User: The target is PH domain-containing protein DDB_G0287875 from Dictyostelium discoideum.

Target sequence: SKGKSGWLLRKRPGRYDKLYSVSKADKYLRLYENEDTDNDPLYELSLENSIIELKQDLHLQLTLGNSERYIFTHESESEIVSWAQELQATMN

Starting nanobody, numbered sequentially: AVQLQASGGGFVQPGGSLRLSCAASGFRFNSDQMGWFRQAPGKEREFVSNIDSDGFDIDYADSVKGRFTISRDNSKNTVYLQMNSLRAEDTATYYCARFEWRDDAYDIWGQGTQVTVSS

Predicted starting complex, target first:
């Protein structure tokens, strides 16, 4: 996989937080406050031993090896599907 | 059966501290966001705090910021609320709850624990 960058919506109670998301070959998903990736990411999520599930309601559920769970979505159906495919490919 | 049990309430003077605990059973606690709510007599239940499964991503109601601290110990299936600098307006029954993202709502509620702040 060549990686992927773009905005994702992270589910919180009563809201979504918009995070600039970057996946690279190092098997990390990094979540940034904005597109300025020279800054430190808010989150560095190890995809090692993680489970990625695209749910019926087009929410991407990421469960990390330490059991932490993150729920993402996007306004575009094709975009969230593309993210699911990218993250799965990165783990392979 | 899925259950949440809140405890640690009591009587305390203004300026005092209490630590509430919420023990979970019957579900995978580690993966879920958890919250604290409170309800005073004659008032609607109000949000106090929420903590993500990672223990890092935390929300507080403005009225408790700087005085209350939510935390979790996933090895004990327990979430905590440390309440400092308590005021009379903090008097309420405090509830813990599990967030269900599909409903954008808290779907499992604990029995409340009473906190009374009075001279």
């Amino acid at each position: 996989s060549k990686g992927k960058s773009g905005w994702l919506l992270r589910k919180r109670p009563g809201r979504y937080d918009k995070l600039y998301s970057v996946s690279k070959a190092d098997k990390y998903l990094r979540l940034y406050e904005n597109e300025d990736t020279d800054n430190d990411p808010l989150y560095e999520l190890s995809l090692e031993n993680s489970i990625i599930e695209l749910k019926q309601d087009l929410h991407l559920q990421l469960t990390l090896g330490n059991s932490e769970r993150y729920i993402f979505t996007h306004e575009s159906e094709s975009e969230i599907v593309s993210w699911a495919q990218e993250l799965q490919a990165t783990m392979n | 059966a899925v259950q949440l049990q809140a405890s640690g309430g009591g009587f305390v003077q203004p300026g005092g501290s209490l630590r509430l605990s919420c023990a979970a059973s019957g579900f995978r606690f580690n993966s879920d966001q958890m919250g604290w709510f409170r309800q005073a007599p004659g008032k609607e239940r109000e949000f106090v705090s929420n903590i993500d499964s990672d223990g890092f991503d935390i929300d507080y109601a403005d009225s408790v910021k700087g005085r209350f601290t939510i935390s979790r110990d996933n090895s004990k299936n327990t979430v905590y609320l440390q309440m400092n600098s308590l005021r009379a307006e903090d008097t309420a029954t405090y509830y813990c709850a599990r967030f269900e993202w599909r409903d954008d709502a808290y779907d499992i509620w604990g029995q409340g624990t009473q906190v009374t702040v009075s001279s």

Model: The structures are modeled, so every binding effect is a prediction, not a measurement.

User: For the first round, I'm thinking about S53K for the binder. Worth it?

Model: Probably not; binding is predicted to fall sharply. S53 in CDR2 hydrogen-bonds to the backbone of target R69, and with lysine there the binder has no reliable pose. A long, positive side chain may fit poorly so close to the target's backbone.

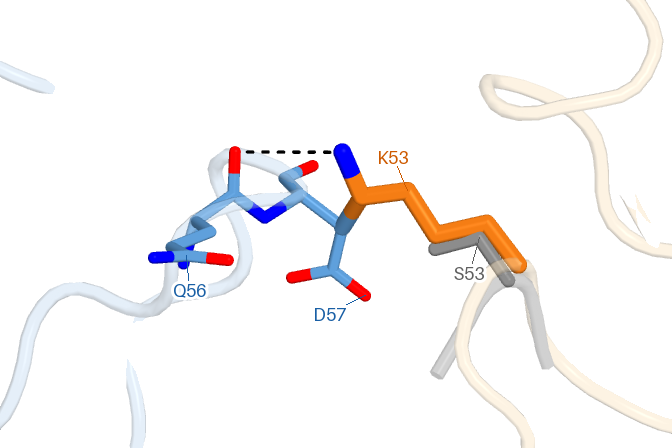
S53K near target Q56 and D57, with the old binder overlaid on the new pose, the old side chain gray, the new one orange and target residues blue. Here and below, any dashes link polar atoms that lie close in one sampled model; a bond that most other predictions lack is treated as absent in the text.

User: What do Q33Y and F99W do to the binder's affinity?

Model: They lower predicted affinity. Q33 in CDR1 hydrogen-bonds to target R12, while F99 in CDR3 rests against target R12 and P13. The mutant cannot be placed confidently. Larger rings may crowd this patch, but either mutation could be responsible.

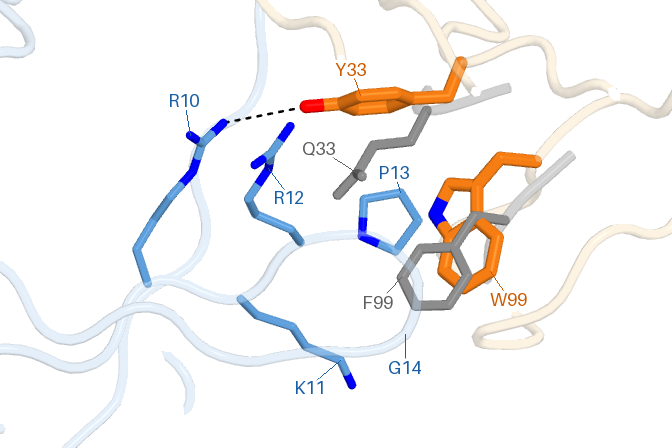
Q33Y and F99W beside target R10 through G14.

User: I'm curious whether I58E with W101K leaves the target bound more firmly than the parent does.

Model: No, much less firmly, by prediction. I58 in CDR2 only grazes target R12, but W101 in CDR3 lies against target K55, H59 and I71. No convincing pose emerges for the mutant. Losing that broad ring is a plausible cause, though I58E may contribute.

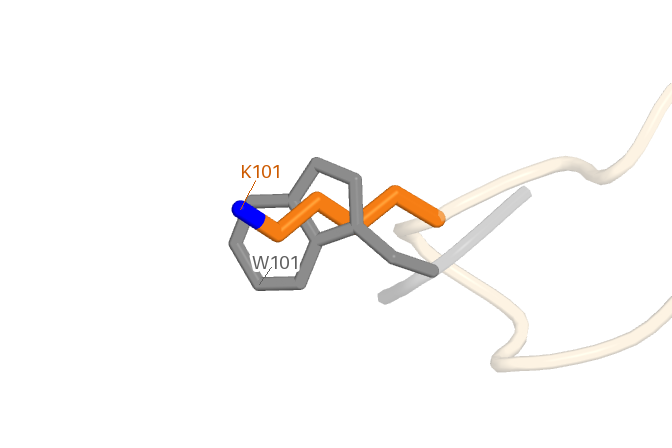
W101K, with the old binder overlaid on the new pose.

User: Would R28T with F99Y be a step backward?

Model: No, a predicted step forward, and this becomes the parent. Position 28 in CDR1 has no lasting target contact before or after, and binder Y99 meets target R12 and P13 as phenylalanine does. The contacts don't explain the gain.

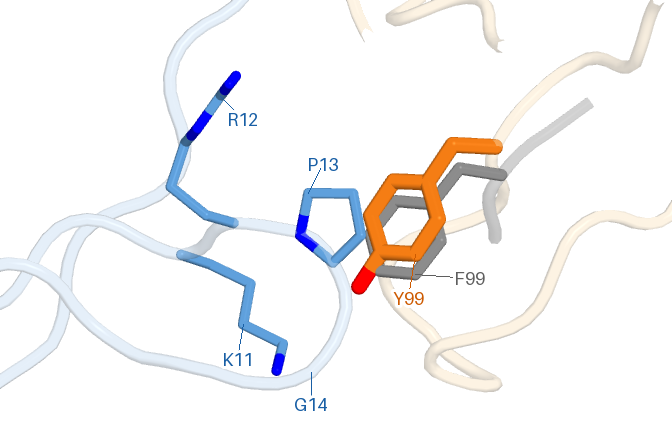
F99Y beside target K11, R12, P13 and G14.

User: Are S53R and F56Q worth making next?

Model: Probably not; a steep drop in binding is predicted. The parent's S53 touches target E68 and bonds to the backbone of target R69, while F56, also in CDR2, brushes target Y43. The mutant's pose is uncertain. As with lysine, position 53 may resist a long, positive side chain, although F56Q clouds the comparison.

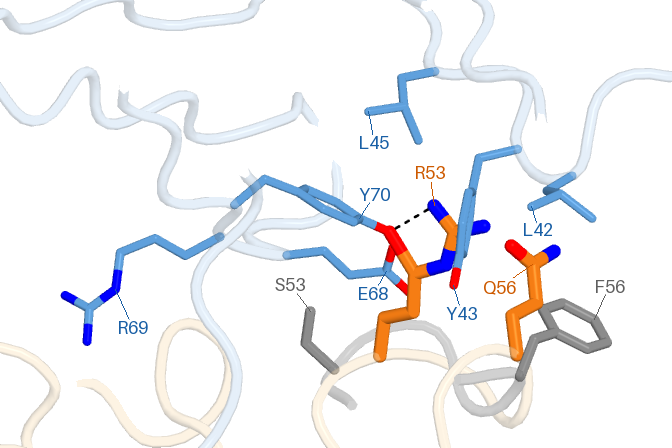
S53R and F56Q with target Y43, E68, R69 and Y70.

User: What do D54S and F56H do to affinity?

Model: They raise predicted affinity greatly, and both carry forward. In CDR2, D54 hydrogen-bonds to target Y70, whereas S54 only skims target Y43, E68 and Y70. Binder position 56 stays in faint contact with target Y43. Removing a negative charge near target E68 might help, but this round doesn't separate the mutations.

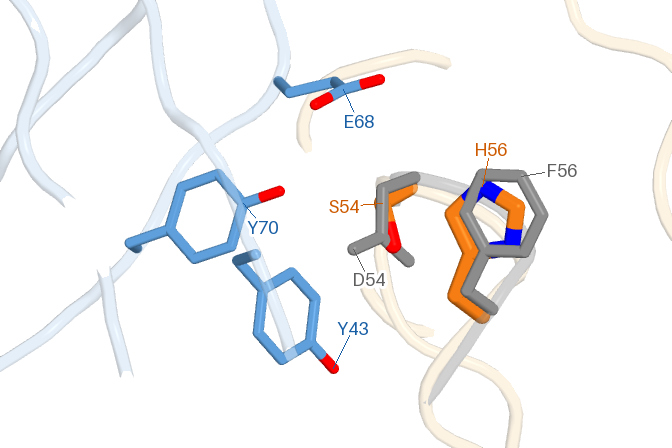
D54S and F56H with target Y43, E68 and Y70.

User: Do S31L and D59E hold the target more firmly than the new parent does?

Model: No, about as firmly in the predictions, so the parent stays. S31 in CDR1 bonds to the backbone of target S67 and touches R69; leucine makes backbone-to-backbone bonds with both and leans on target S67 and E68. In CDR2, D59E keeps the salt bridge to target R15 but loses the one to R12. Gains and losses may cancel.

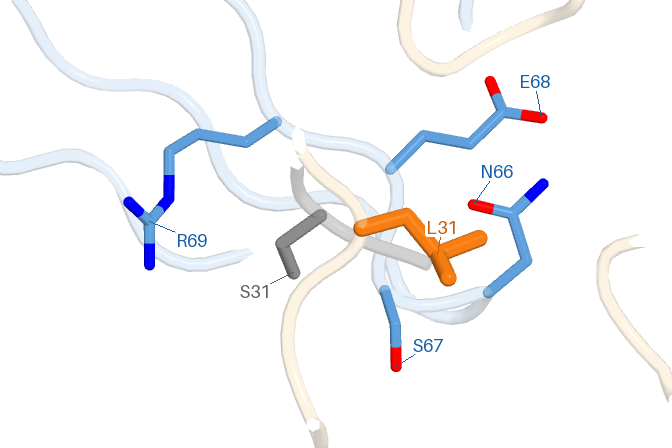
S31L beside target N66 through R69.

User: Would H56F with Y106I be a step backward?

Model: Yes, predicted binding worsens greatly. The parent's H56 grazes target Y43, and Y106 in CDR3 sits against target P13. The mutant lacks a dependable pose. Aromatic rings pack well on proline, so isoleucine may be a poor substitute, but undoing F56H could also matter.

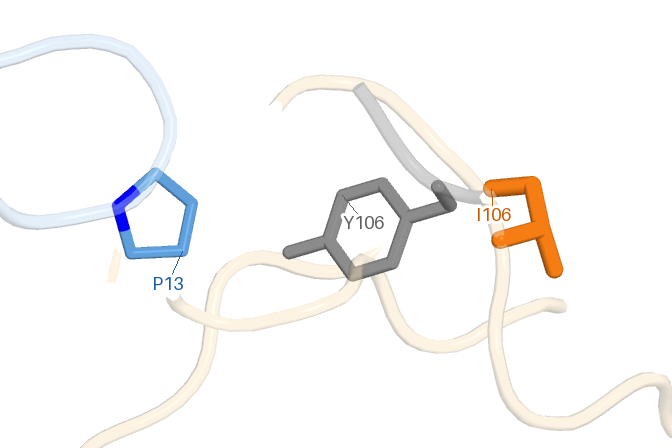
Y106I beside target P13.

User: I'm considering N50Y with D52E. Worth it?

Model: Probably not; binding is expected to weaken. In CDR2, N50Y keeps contact with target P13 and adds packing and a hydrogen bond to R12, while D52E moves its salt bridge from target R10 to R12. Binder Q33 loses its bonds to target R12 and the K11 backbone, so the new contacts may displace more useful ones.

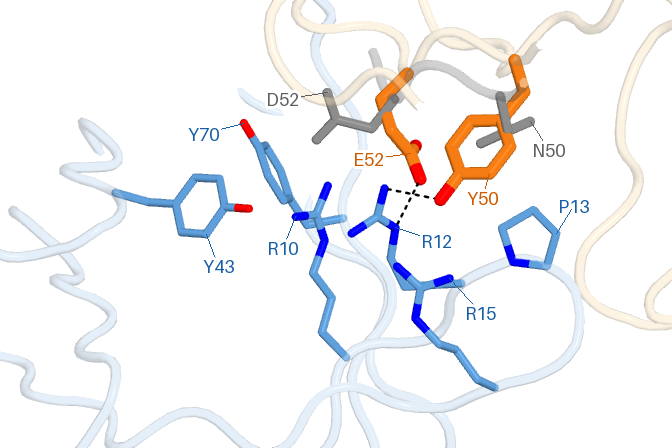
N50Y and D52E with target R10, R12 and P13.

User: How do W101L and Y106W affect affinity?

Model: They lower it sharply in the predictions. Binder L101 still touches target I71 but trades K55 and H59 for R69, while binder W106 stays on target P13. CDR1 contacts change too, with D32 losing its salt bridge to target R69. Leucine may be too small to replace tryptophan, though Y106W could share the blame.

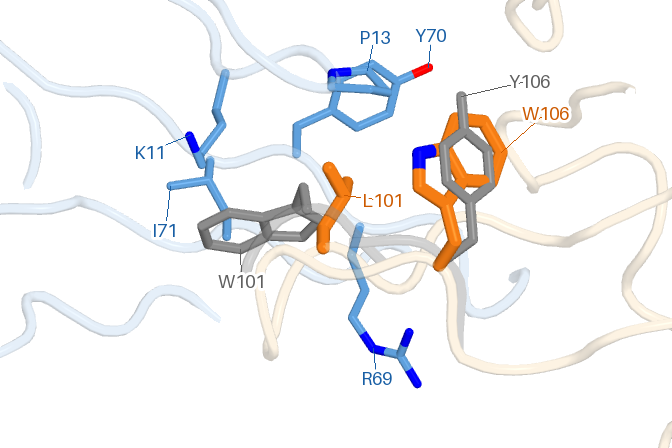
W101L and Y106W with target P13, R69 and I71, the old binder overlaid on the new pose.

User: I'm curious whether N30S with N50D gives a firmer hold than the parent.

Model: Yes, a firmer one is predicted, and this becomes the parent. N30 in CDR1 hardly reaches target N66, S67 and E68, whereas serine hydrogen-bonds to target R69. N50D exchanges packing on target P13 for a salt bridge with R12. Another acid plausibly suits this arginine-rich patch, but either mutation could supply the gain.

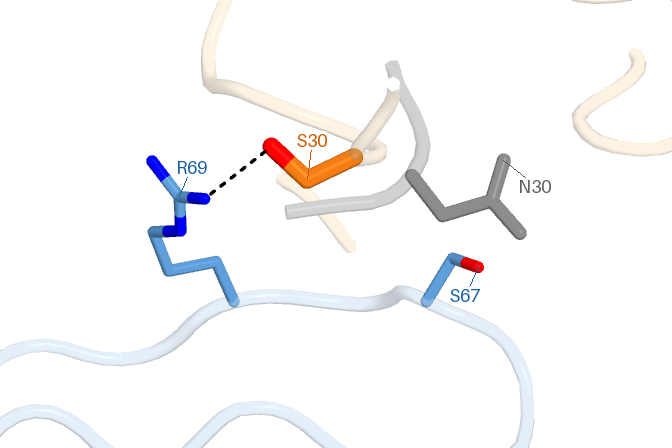
N30S with target S67 and R69, the old binder overlaid on the new pose.

User: Would D32N be a step backward?

Model: No, predicted binding improves, and the mutation is kept. D32 in CDR1 forms a salt bridge with target R69, which asparagine scarcely touches, and binder S30 loses its bond to that arginine too. Meanwhile, binder S31 regains contact with target R69, and binder D57 swaps a salt bridge with target R15 for one with R10. These adjustments may outweigh the losses, but the contacts give no clear reason.

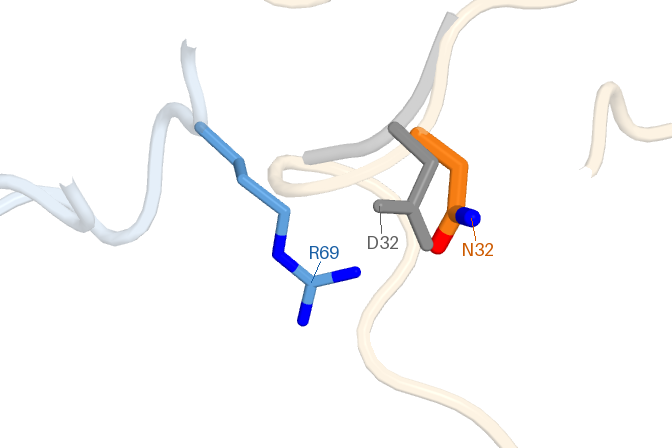
D32N beside target R69.

User: Is H56R with W101L worth adding?

Model: Probably not; a large loss of binding is predicted. Binder R56 presses more closely on target Y43. Binder L101 leaves target K55 and H59 for K11, R12 and P13, keeping I71. The pose shifts, and binder Q33 loses its bonds to target K11 and R12. This again suggests that W101 steadies the interface, although H56R may also hurt.

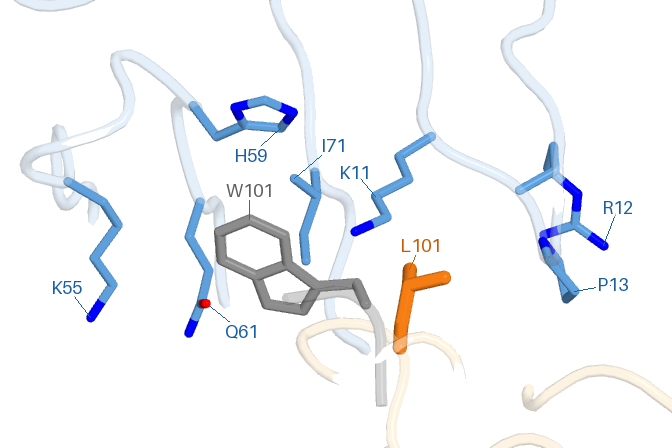
W101L with target K11, R12, P13, K55, H59 and I71.

User: What does H56Y alone do to affinity?

Model: It lowers predicted affinity greatly. Tyrosine packs against target Y43, which histidine only brushes, but binder D52 loses its packing on target R10 and R12, and binder Q33 its bond to the target's K11 backbone. The larger ring may unsettle these contacts.

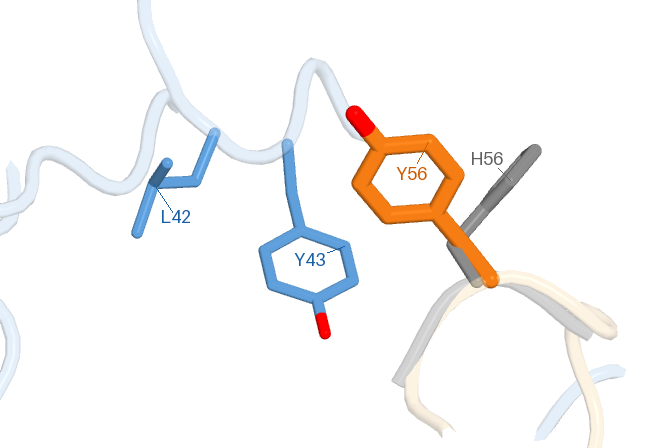
H56Y beside target L42 and Y43.

User: Which design ranks best overall, and what does this target want from a binder?

Model: The best carries R28T, N30S, D32N, N50D, D54S, F56H and F99Y. It has a confidently modeled interface and is predicted to bind far better than the start.

Its sequence: AVQLQASGGGFVQPGGSLRLSCAASGFTFSSNQMGWFRQAPGKEREFVSDIDSSGHDIDYADSVKGRFTISRDNSKNTVYLQMNSLRAEDTATYYCARYEWRDDAYDIWGQGTQVTVSS

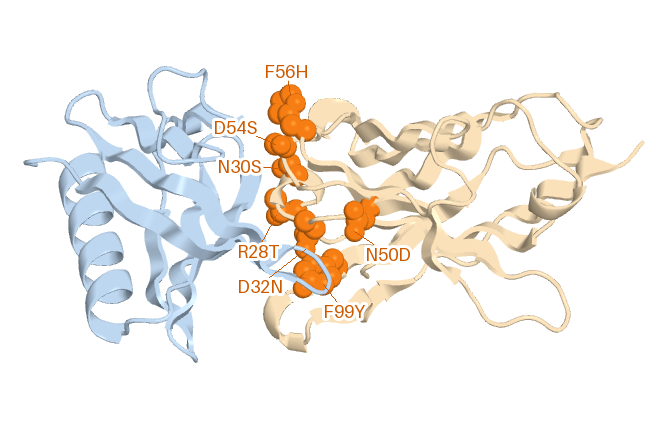
The whole final complex, with the target pale blue, the binder pale orange and side chains that differ from the start as orange spheres.

The predictions favor acids facing the target's basic patch: binder D50, D52, D57 and D59 against target R10, R12 and R15, and binder D104 against target K11. They favor aromatic rings in CDR3, with Y99 and Y106 on target P13 and W101 across target K55, H59 and I71. Polar binder residues supply hydrogen bonds, Q33 to target K11 and R12, and S31 and S53 to the target backbone at S67 and R69.

On the binder, they also prefer asparagine to aspartate at 32 and histidine to tyrosine at 56, so an extra salt bridge or closer packing need not help. They argue against long, positive side chains at 53 and, on the evidence of paired mutations only, against replacing W101 or Y106.